Designing a nanobody against bacterial translation initiation factor IF-3

The target is bacterial translation initiation factor IF-3, represented by this sequence: MVREERIRINERIRAKRVRLIDSEGKQLGVFPREEALRKAKDEGMDLLEVAPQADPPVCRILDYGKFKYQQEKRRRKSKKPHDSNVLKEVRLGYRIGEHDFQIKCRKVSKFLGEGHKVKIVLRFRGREMIYQDRGREILERVVQEVEDIGKPASHPAARGRRLEQYIAPKSSK

The starting nanobody, numbered sequentially rather than by an antibody scheme: QVQLQESGGGLVQAGGSLRLSCAASGNTSSLGRMGWYRQAPGKEREFVAAIGRSGSTNYADSVKGRFTISRDNAKNTVYLQMNSLKPEDTAVYYCASVLNGYWGQGTQVTVSS

Predicted starting complex, target first:
């Protein structure tokens, strides 16, 4: 069972024994957790559980602050346009019923959970265009329905017979 | 893995009030936005109100000003205060976490004229 992967560091590591990798990447073997902690402390560093699923779990001695800083720099670079924001589109009719609305919101939720930005398109037919305020309320409801995993990335914008709004995934939940 | 149980329904005269409760149990840490939906005989299930984890609310036009949704995250409970009830509010009321696919069994609300 894995509820949510969290990196355990120092005293938060629960295993009694760990496979230890030193700060230079050399595998030192299997040690009691307390000894691994002491070795990390003696180097003025931290003990990080890098492979909790291994038996015994694998831990590495490193400067956690430096590690996080460099990991954040890589994440920012890798979020450049190469692969992180594949745009998905979900279309609604102005007269959408509640059942279909829920189906569309689940689809938006799925795409956001996969890390995709979502363009919501509400299409008007004929005279429906005079009710643009109601159309914006429908889009607002979509945003509210997925608020735990997505955030608005734009205001609603009219484009011909459509209202369009973007929703982006939340970075930390 | 999550169970939702509604309570507080019943028979009430027009103009009266009821307070519905929805208790969640099980793995409730995954619950976010919760809502109330209703289904009258011969009609499709319709949206009534919803509340996000942060407390943001949304209401159907037909209930704005009369119904108030609230939540107590410590008790894992969502409430619907229904005031100025009308015969048109007669329905089975369901509590739901729609995005996660969890629905309660429903509680009957009957508003007599």
């Amino acid at each position: 069972m894995v509820r949510e992967e969290r990196i355990r560091i120092n005293e938060r590591i629960r295993a009694k024994r760990v496979r230890l990798i030193d700060s230079e990447g050399k595998q030192l073997g299997v040690f009691p957790r307390e000894e691994a902690l002491r070795k990390a402390k003696d180097e003025g560093m931290d003990l990080l559980e890098v492979a909790p699923q291994a038996d015994p779990p694998v831990c590495r001695i490193l400067d956690y602050g430096k590690f996080k800083y460099q990991q954040e720099k890589r994440r920012r670079k890798s979020k450049k346009p190469h692969d992180s924001n594949v745009l998905k589109e979900v279309r609604l009719g102005y007269r959408i019923g509640e059942h279909d609305f829920q189906i569309k919101c689940r689809k938006v939720s799925k795409f956001l959970g996969e890390g995709h930005k979502v363009k919501i398109v509400l299409r008007f037919r004929g005279r429906e265009m005079i009710y643009q305020d109601r159309g914006r309320e429908i889009l607002e409801r979509v945003v509210q329905e997925v608020e735990d995993i997505g955030k608005p990335a734009s205001h609603p914008a009219a484009r011909g017979r459509r209202l369009e709004q973007y929703i982006a995934p939340k970075s930390s939940k | 893995q999550v169970q939702l149980q509604e309570s507080g329904g019943g028979l009430v005269q027009a103009g009266g009030s009821l307070r519905l409760s929805c208790a969640a149990s099980g793995n409730t840490s995954s619950l976010g936005r919760m809502g109330w939906y209703r289904q009258a005989p011969g009609k499709e299930r319709e949206f009534v109100a919803a509340i996000g984890r942060s407390g943001s609310t949304n209401y159907a036009d037909s209930v704005k000003g009369r119904f108030t949704i609230s939540r107590d995250n410590a008790k894992n409970t969502v409430y619907l205060q229904m005031n100025s009830l009308k015969p048109e509010d007669t329905a089975v009321y369901y509590c739901a976490s729609v995005l996660n696919g969890y629905w309660g069994q429903g509680t009957q609300v009957t508003v007599s004229s």

All structures and binding effects here are computed predictions, and experiments might show otherwise.

What happens when the nanobody takes two mutations together, R33K in CDR1 and V98P in CDR3?

Result: The design is predicted to bind more tightly and becomes the running best. Like the arginine, K33 forms a salt bridge with target E147, lies against Q144 and E145, and makes hydrogen bonds involving the backbone with Q144 and D148, but the salt bridge to E145 is gone. P98 keeps valine's packing against target Q102 and adds a backbone hydrogen bond to R106. Elsewhere, binder F47 loses contact with target E98. Proline may help by stiffening the loop, though neither mutation can be credited alone.

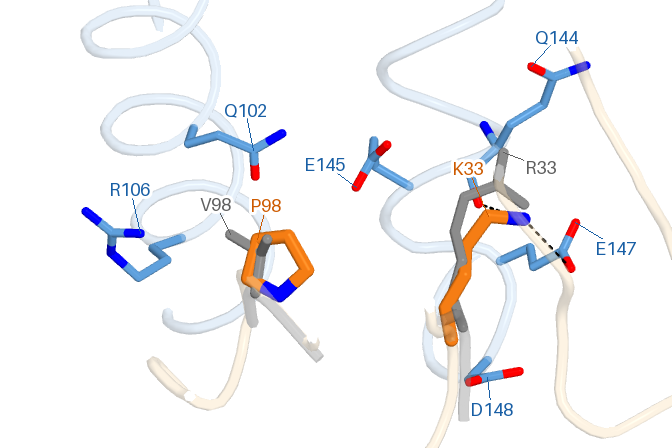
R33K and V98P, with old side chains in gray, new ones in orange, and target Q102, R106, Q144, E145, E147 and D148 in blue. Here and below, any dashes link polar atoms that lie close in one sampled model; the discussion ignores those that don't recur across predictions.

How does the design respond to S56R in CDR2?

Result: It is predicted to bind much more weakly, so S56 stays. The serine donates a hydrogen bond to target E147, while the arginine variant has no reliable bound arrangement. A positive charge looks attractive beside a glutamate, but this site may suit only a short donor.

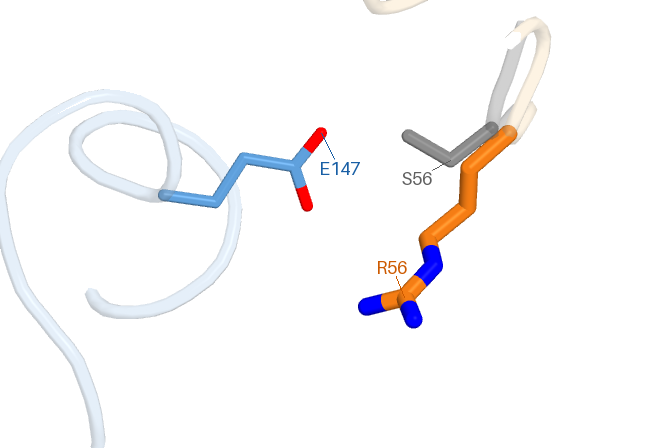
S56R beside target E147.

What does G32H in CDR1 do?

Result: Tighter binding is predicted, and H32 joins the running best. Glycine only grazes target D148, and histidine only grazes D148 and I149. The gains appear elsewhere: binder K33 now packs against target E147, and binder R53 makes a backbone hydrogen bond to target D148. Replacing a flexible glycine may help the neighboring residues settle into place.

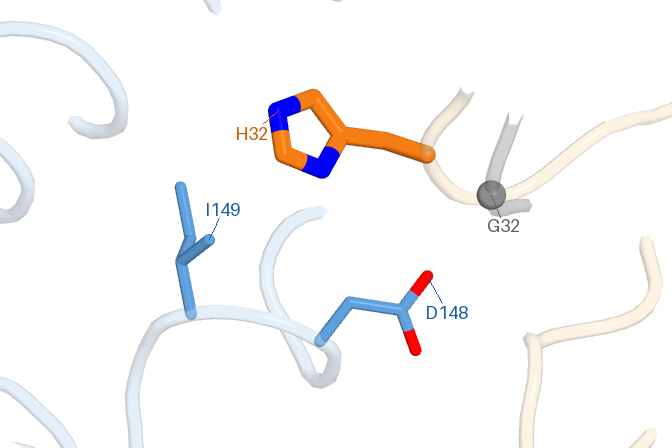
G32H with target D148 and I149.

What comes of pairing R53Y in CDR2 with P98E in CDR3?

Result: The pair is predicted to bind far more weakly and is dropped. R53 rests against target D148 and P98 against target Q102, each also making a backbone hydrogen bond, but the variant cannot be placed with confidence. Removing a positive charge and adding a negative one may suit this acidic surface poorly, although the two effects cannot be separated.

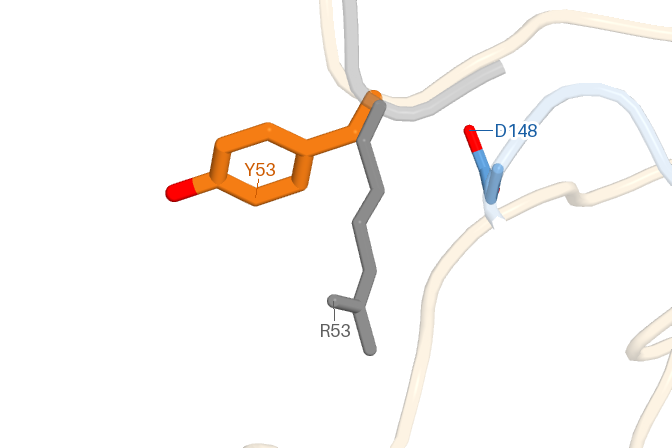
R53Y near target D148, with the variant laid onto the earlier pose.

Suppose CDR3 takes both P98H and L99F. What follows?

Result: Predicted binding is much weaker, and the running best stands. L99 nestles among target C105, R106, S109 and V146, next to the contact between P98 and target Q102. With two aromatic rings here, no convincing complex emerges. Crowding against the target's helices is plausible, as is the loss of proline's rigidity.

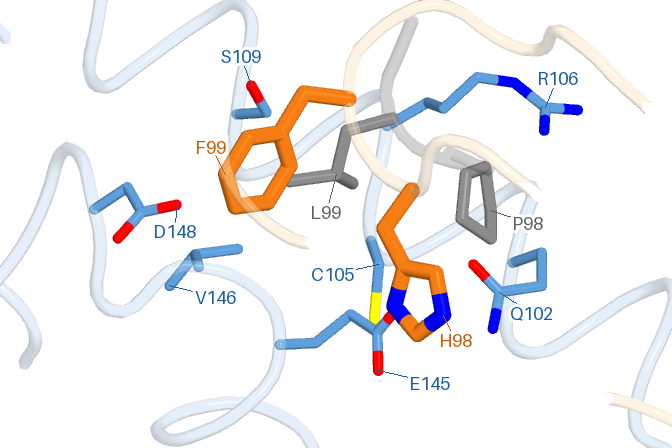
P98H and L99F laid onto the earlier pose, with target residues including Q102, C105, R106, S109 and V146.

Where do G52F and N58H, both in CDR2, take the design?

Result: It is expected to bind much more weakly, and neither is kept. G52 sits at the fringe of target E147 and D148, while N58 touches and hydrogen-bonds to target Q144. The variant's position on the target is uncertain. Phenylalanine may lack room, or histidine may miss the hydrogen bond; this step cannot tell which.

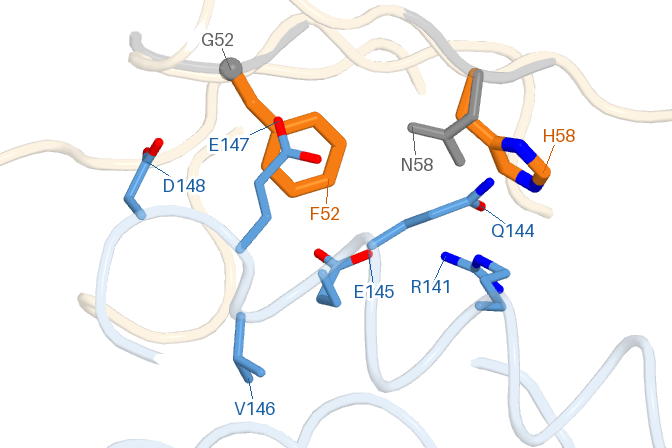
G52F and N58H laid onto the earlier pose, with target residues including R141, Q144, E147 and D148.

What about P98E together with L99W in CDR3?

Result: This variant is predicted to bind far more weakly and is set aside. It gives no trustworthy structure to compare with the original contacts around target Q102, R106 and V146. Tryptophan may overfill leucine's site, and glutamate cannot restrain the backbone as proline does, so either could contribute.

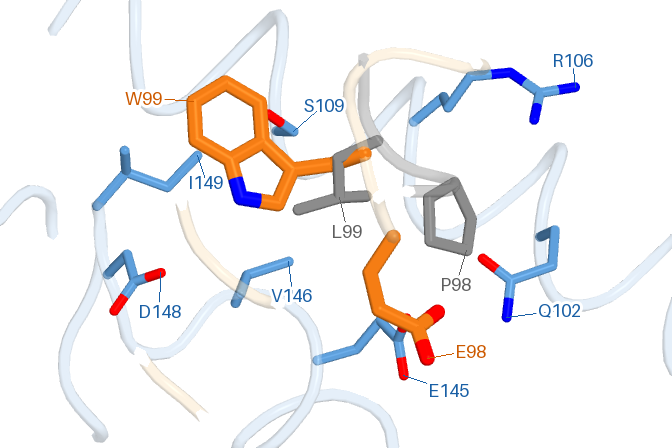
P98E and L99W laid onto the earlier pose, with target residues including Q102, R106, S109 and V146.

How does N58D in CDR2 fare on its own?

Result: Much weaker binding is predicted, so N58 remains. Asparagine hydrogen-bonds to target Q144, whereas the aspartate variant finds no dependable fit. The two side chains are nearly the same size, which points to chemistry: aspartate lacks the amide's donor group and brings negative charge toward an already acidic stretch of the target.

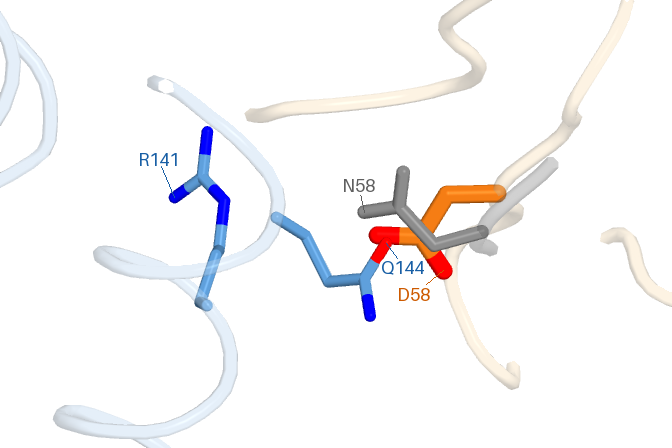
N58D with target R141 and Q144.

What if CDR2 receives two threonines, S56T and N58T?

Result: The design is predicted to bind much more weakly, and both are discarded. T56 leans on target E147 without serine's hydrogen bond, and T58 merely brushes target Q144, losing asparagine's bond. Binder K33 also stops packing against E147. Threonine can form hydrogen bonds, so reach and orientation probably matter as much as polarity here.

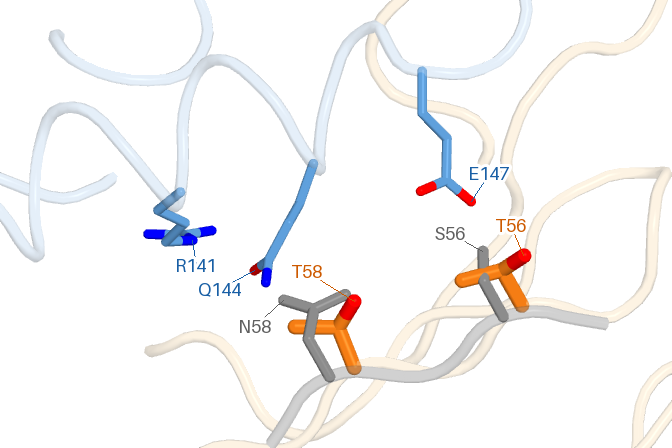
S56T and N58T with target R141, Q144 and E147.

What is the effect of G101L in CDR3?

Result: Predicted binding is essentially unchanged, and the running best keeps G101. Glycine has no consistent contact with the target, while leucine lies against target R106. An added contact need not bring a net gain.

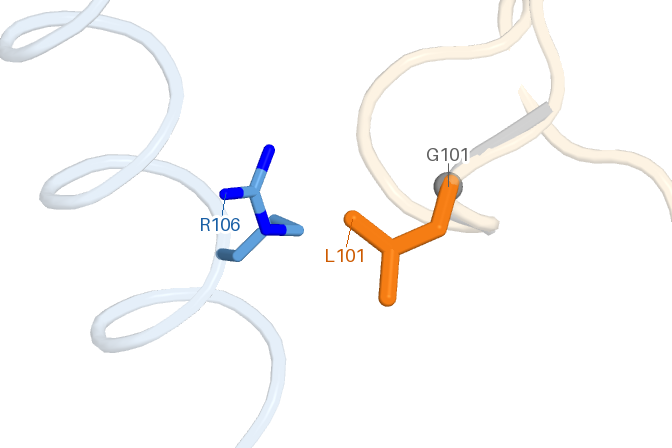
G101L beside target R106, with the old binder laid onto the new pose.

How do H32R in CDR1 and R53H in CDR2 work together?

Result: The variant is predicted to bind far more weakly and is not carried forward. R32 skims target D148 and I149 much as histidine does. H53, however, loses arginine's packing and backbone hydrogen bond with D148, and binder K33 no longer packs against target E147. The contacts suggest a loosened grip on this acidic loop, without isolating either mutation.

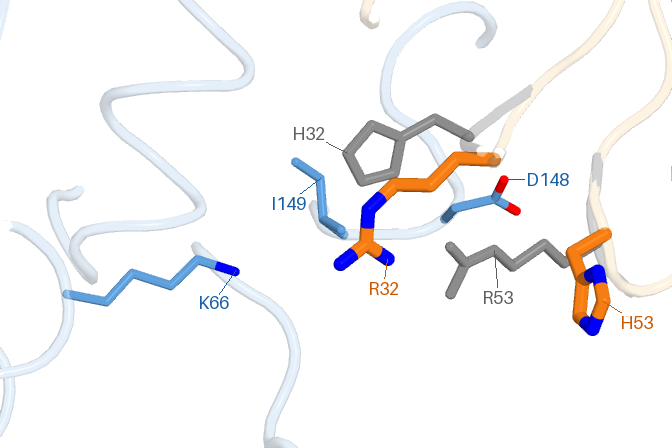
H32R and R53H with target K66, D148 and I149, the old binder laid onto the new pose.

What does K33H do in CDR1?

Result: Binding is computed to be much weaker, and K33 stays. Lysine engages target Q144, E145, E147 and D148, but with histidine no clear binding mode appears. Shorter and mostly uncharged at neutral pH, histidine probably cannot supply the salt bridge to E147 that both lysine and arginine make.

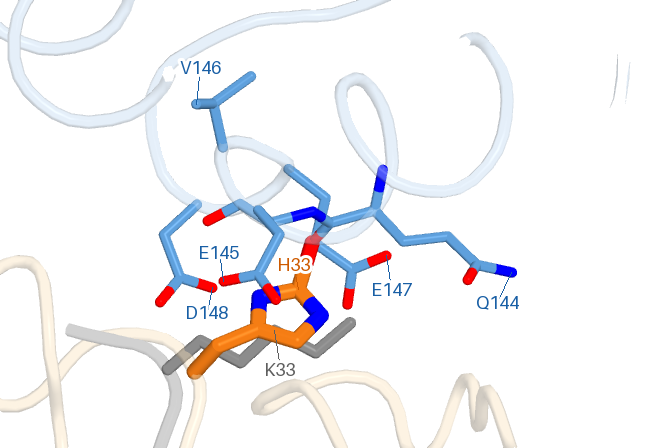
K33H with target Q144 through D148.

What happens with P98I alone in CDR3?

Result: The design is predicted to bind much more weakly, so proline is retained. Isoleucine preserves both the packing against target Q102 and the backbone hydrogen bond to R106, and only the packing of binder K33 against target E147 disappears. The contacts hardly explain so large a drop; proline's restraint of the loop may be what counts.

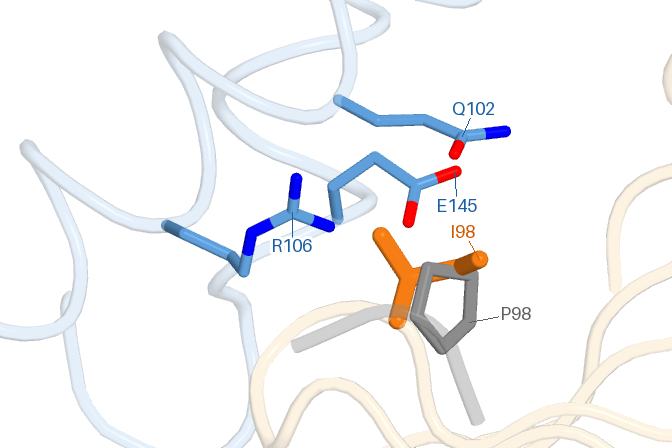
P98I with target Q102, R106 and E145.

And what of L99M, one position along?

Result: Far weaker binding is predicted, and L99 is kept. Leucine fits among target C105, R106, S109 and V146, whereas the methionine variant cannot be positioned reliably. Both are hydrophobic and similar in volume, so the site seems to prefer leucine's branched shape to a flexible, unbranched chain.

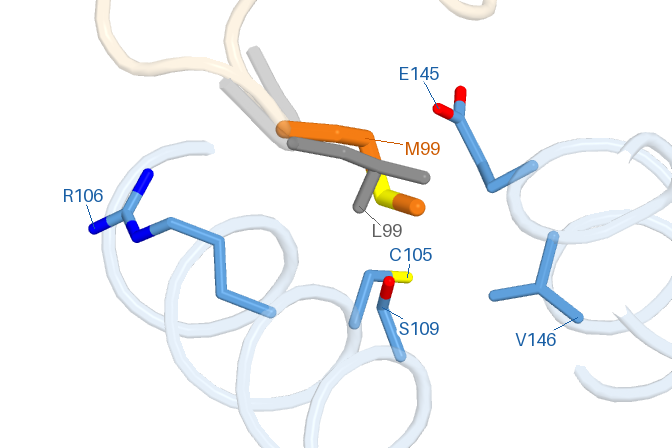
L99M with target C105, R106, S109, E145 and V146.

What follows from A50G in CDR2?

Result: The design is predicted to bind more tightly and becomes the running best. Neither alanine nor glycine makes a lasting contact with the target, so the contacts do not explain the gain. Removing the methyl group might give nearby binder residues room to adjust.

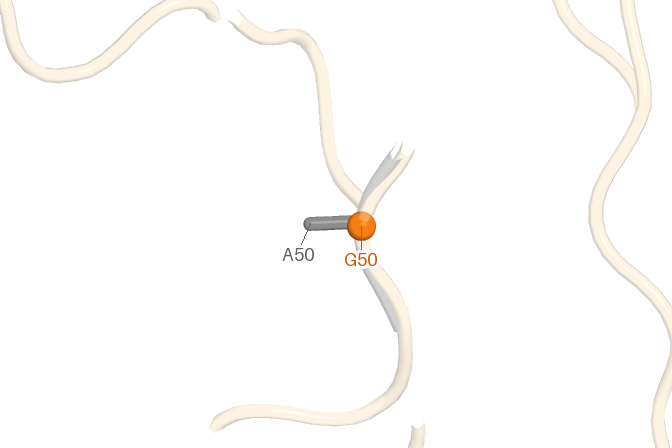
A50G, with no target residue close enough to be drawn.

How does the design take R53N in CDR2 combined with P98E in CDR3?

Result: It is predicted to bind much more weakly, leaving the running best unchanged. R53 holds target D148 and P98 meets target Q102 and R106, but their replacements yield no credible complex. The shift toward negative charge or the loss of proline may be responsible. P98E has now appeared in several weak variants, always with a partner, so its own share is unknown.

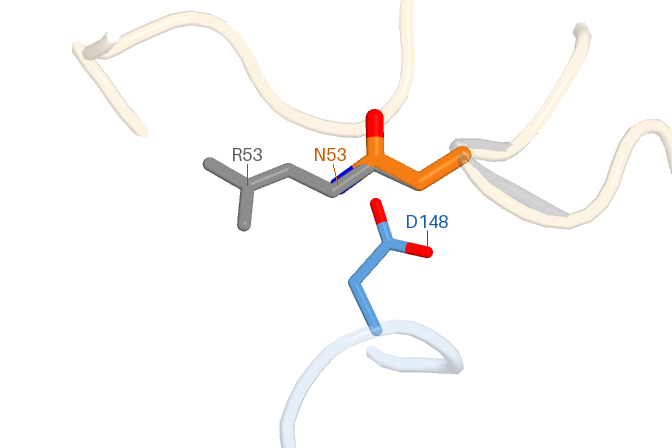
R53N near target D148, with the variant laid onto the earlier pose.

What does L99Y bring to CDR3?

Result: The variant is expected to bind far more weakly, and leucine stays. In place of leucine's fit against target C105, R106, S109 and V146, there is no well-defined bound structure. Tyrosine's broad ring probably mismatches the site, consistent with the phenylalanine and tryptophan variants, while methionine suggests that shape matters as well as bulk.

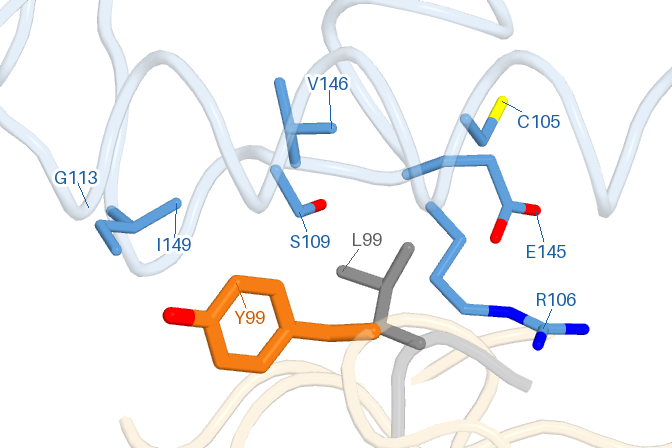
L99Y with target residues including C105, R106, S109 and V146.

The best design overall carries G32H, R33K, A50G and V98P: QVQLQESGGGLVQAGGSLRLSCAASGNTSSLHKMGWYRQAPGKEREFVAGIGRSGSTNYADSVKGRFTISRDNAKNTVYLQMNSLKPEDTAVYYCASPLNGYWGQGTQVTVSS

It is predicted to bind much more tightly than the starting nanobody, with moderate confidence in the modelled interface.

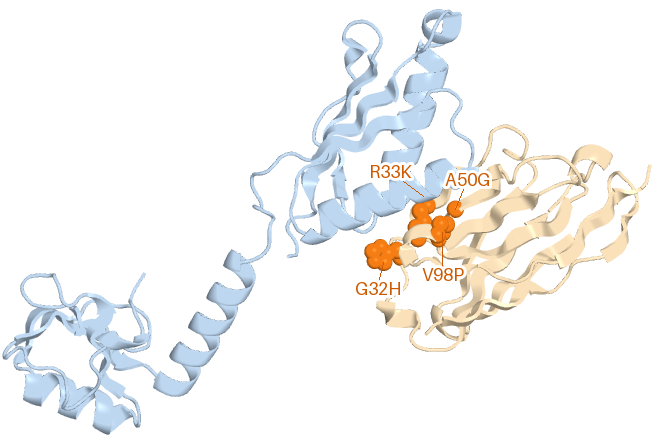
The final complex, with the target in pale blue, the binder in pale orange, and side chains that differ from the start as orange spheres.

What, then, does this target want from a binder? Along the target's acidic stretch from Q144 to D148, the predictions favor a long, positive side chain at binder position 33, flanked by precisely placed hydrogen bonds: S56 to target E147, N58 to target Q144, and a backbone bond between R53 and target D148. Arginine looks worth keeping at 53, although it is never changed alone.

Against the target's helices, the predictions favor proline at binder position 98, beside target Q102 and R106, and leucine at 99, among target C105, R106, S109 and V146. The binder's framework adds aromatic packing, Y37 against target E98 and F47 against target R141, though neither position is varied. Histidine at binder position 32 and glycine at 50 are also favored, apparently for indirect reasons.

The predictions disfavor aromatic rings or methionine at binder position 99, replacing proline at 98, histidine at 33, arginine at 56 and aspartate at 58. Even substitutions that look conservative can cost a great deal of predicted binding, so each contact calls for a match in shape and reach as well as in charge.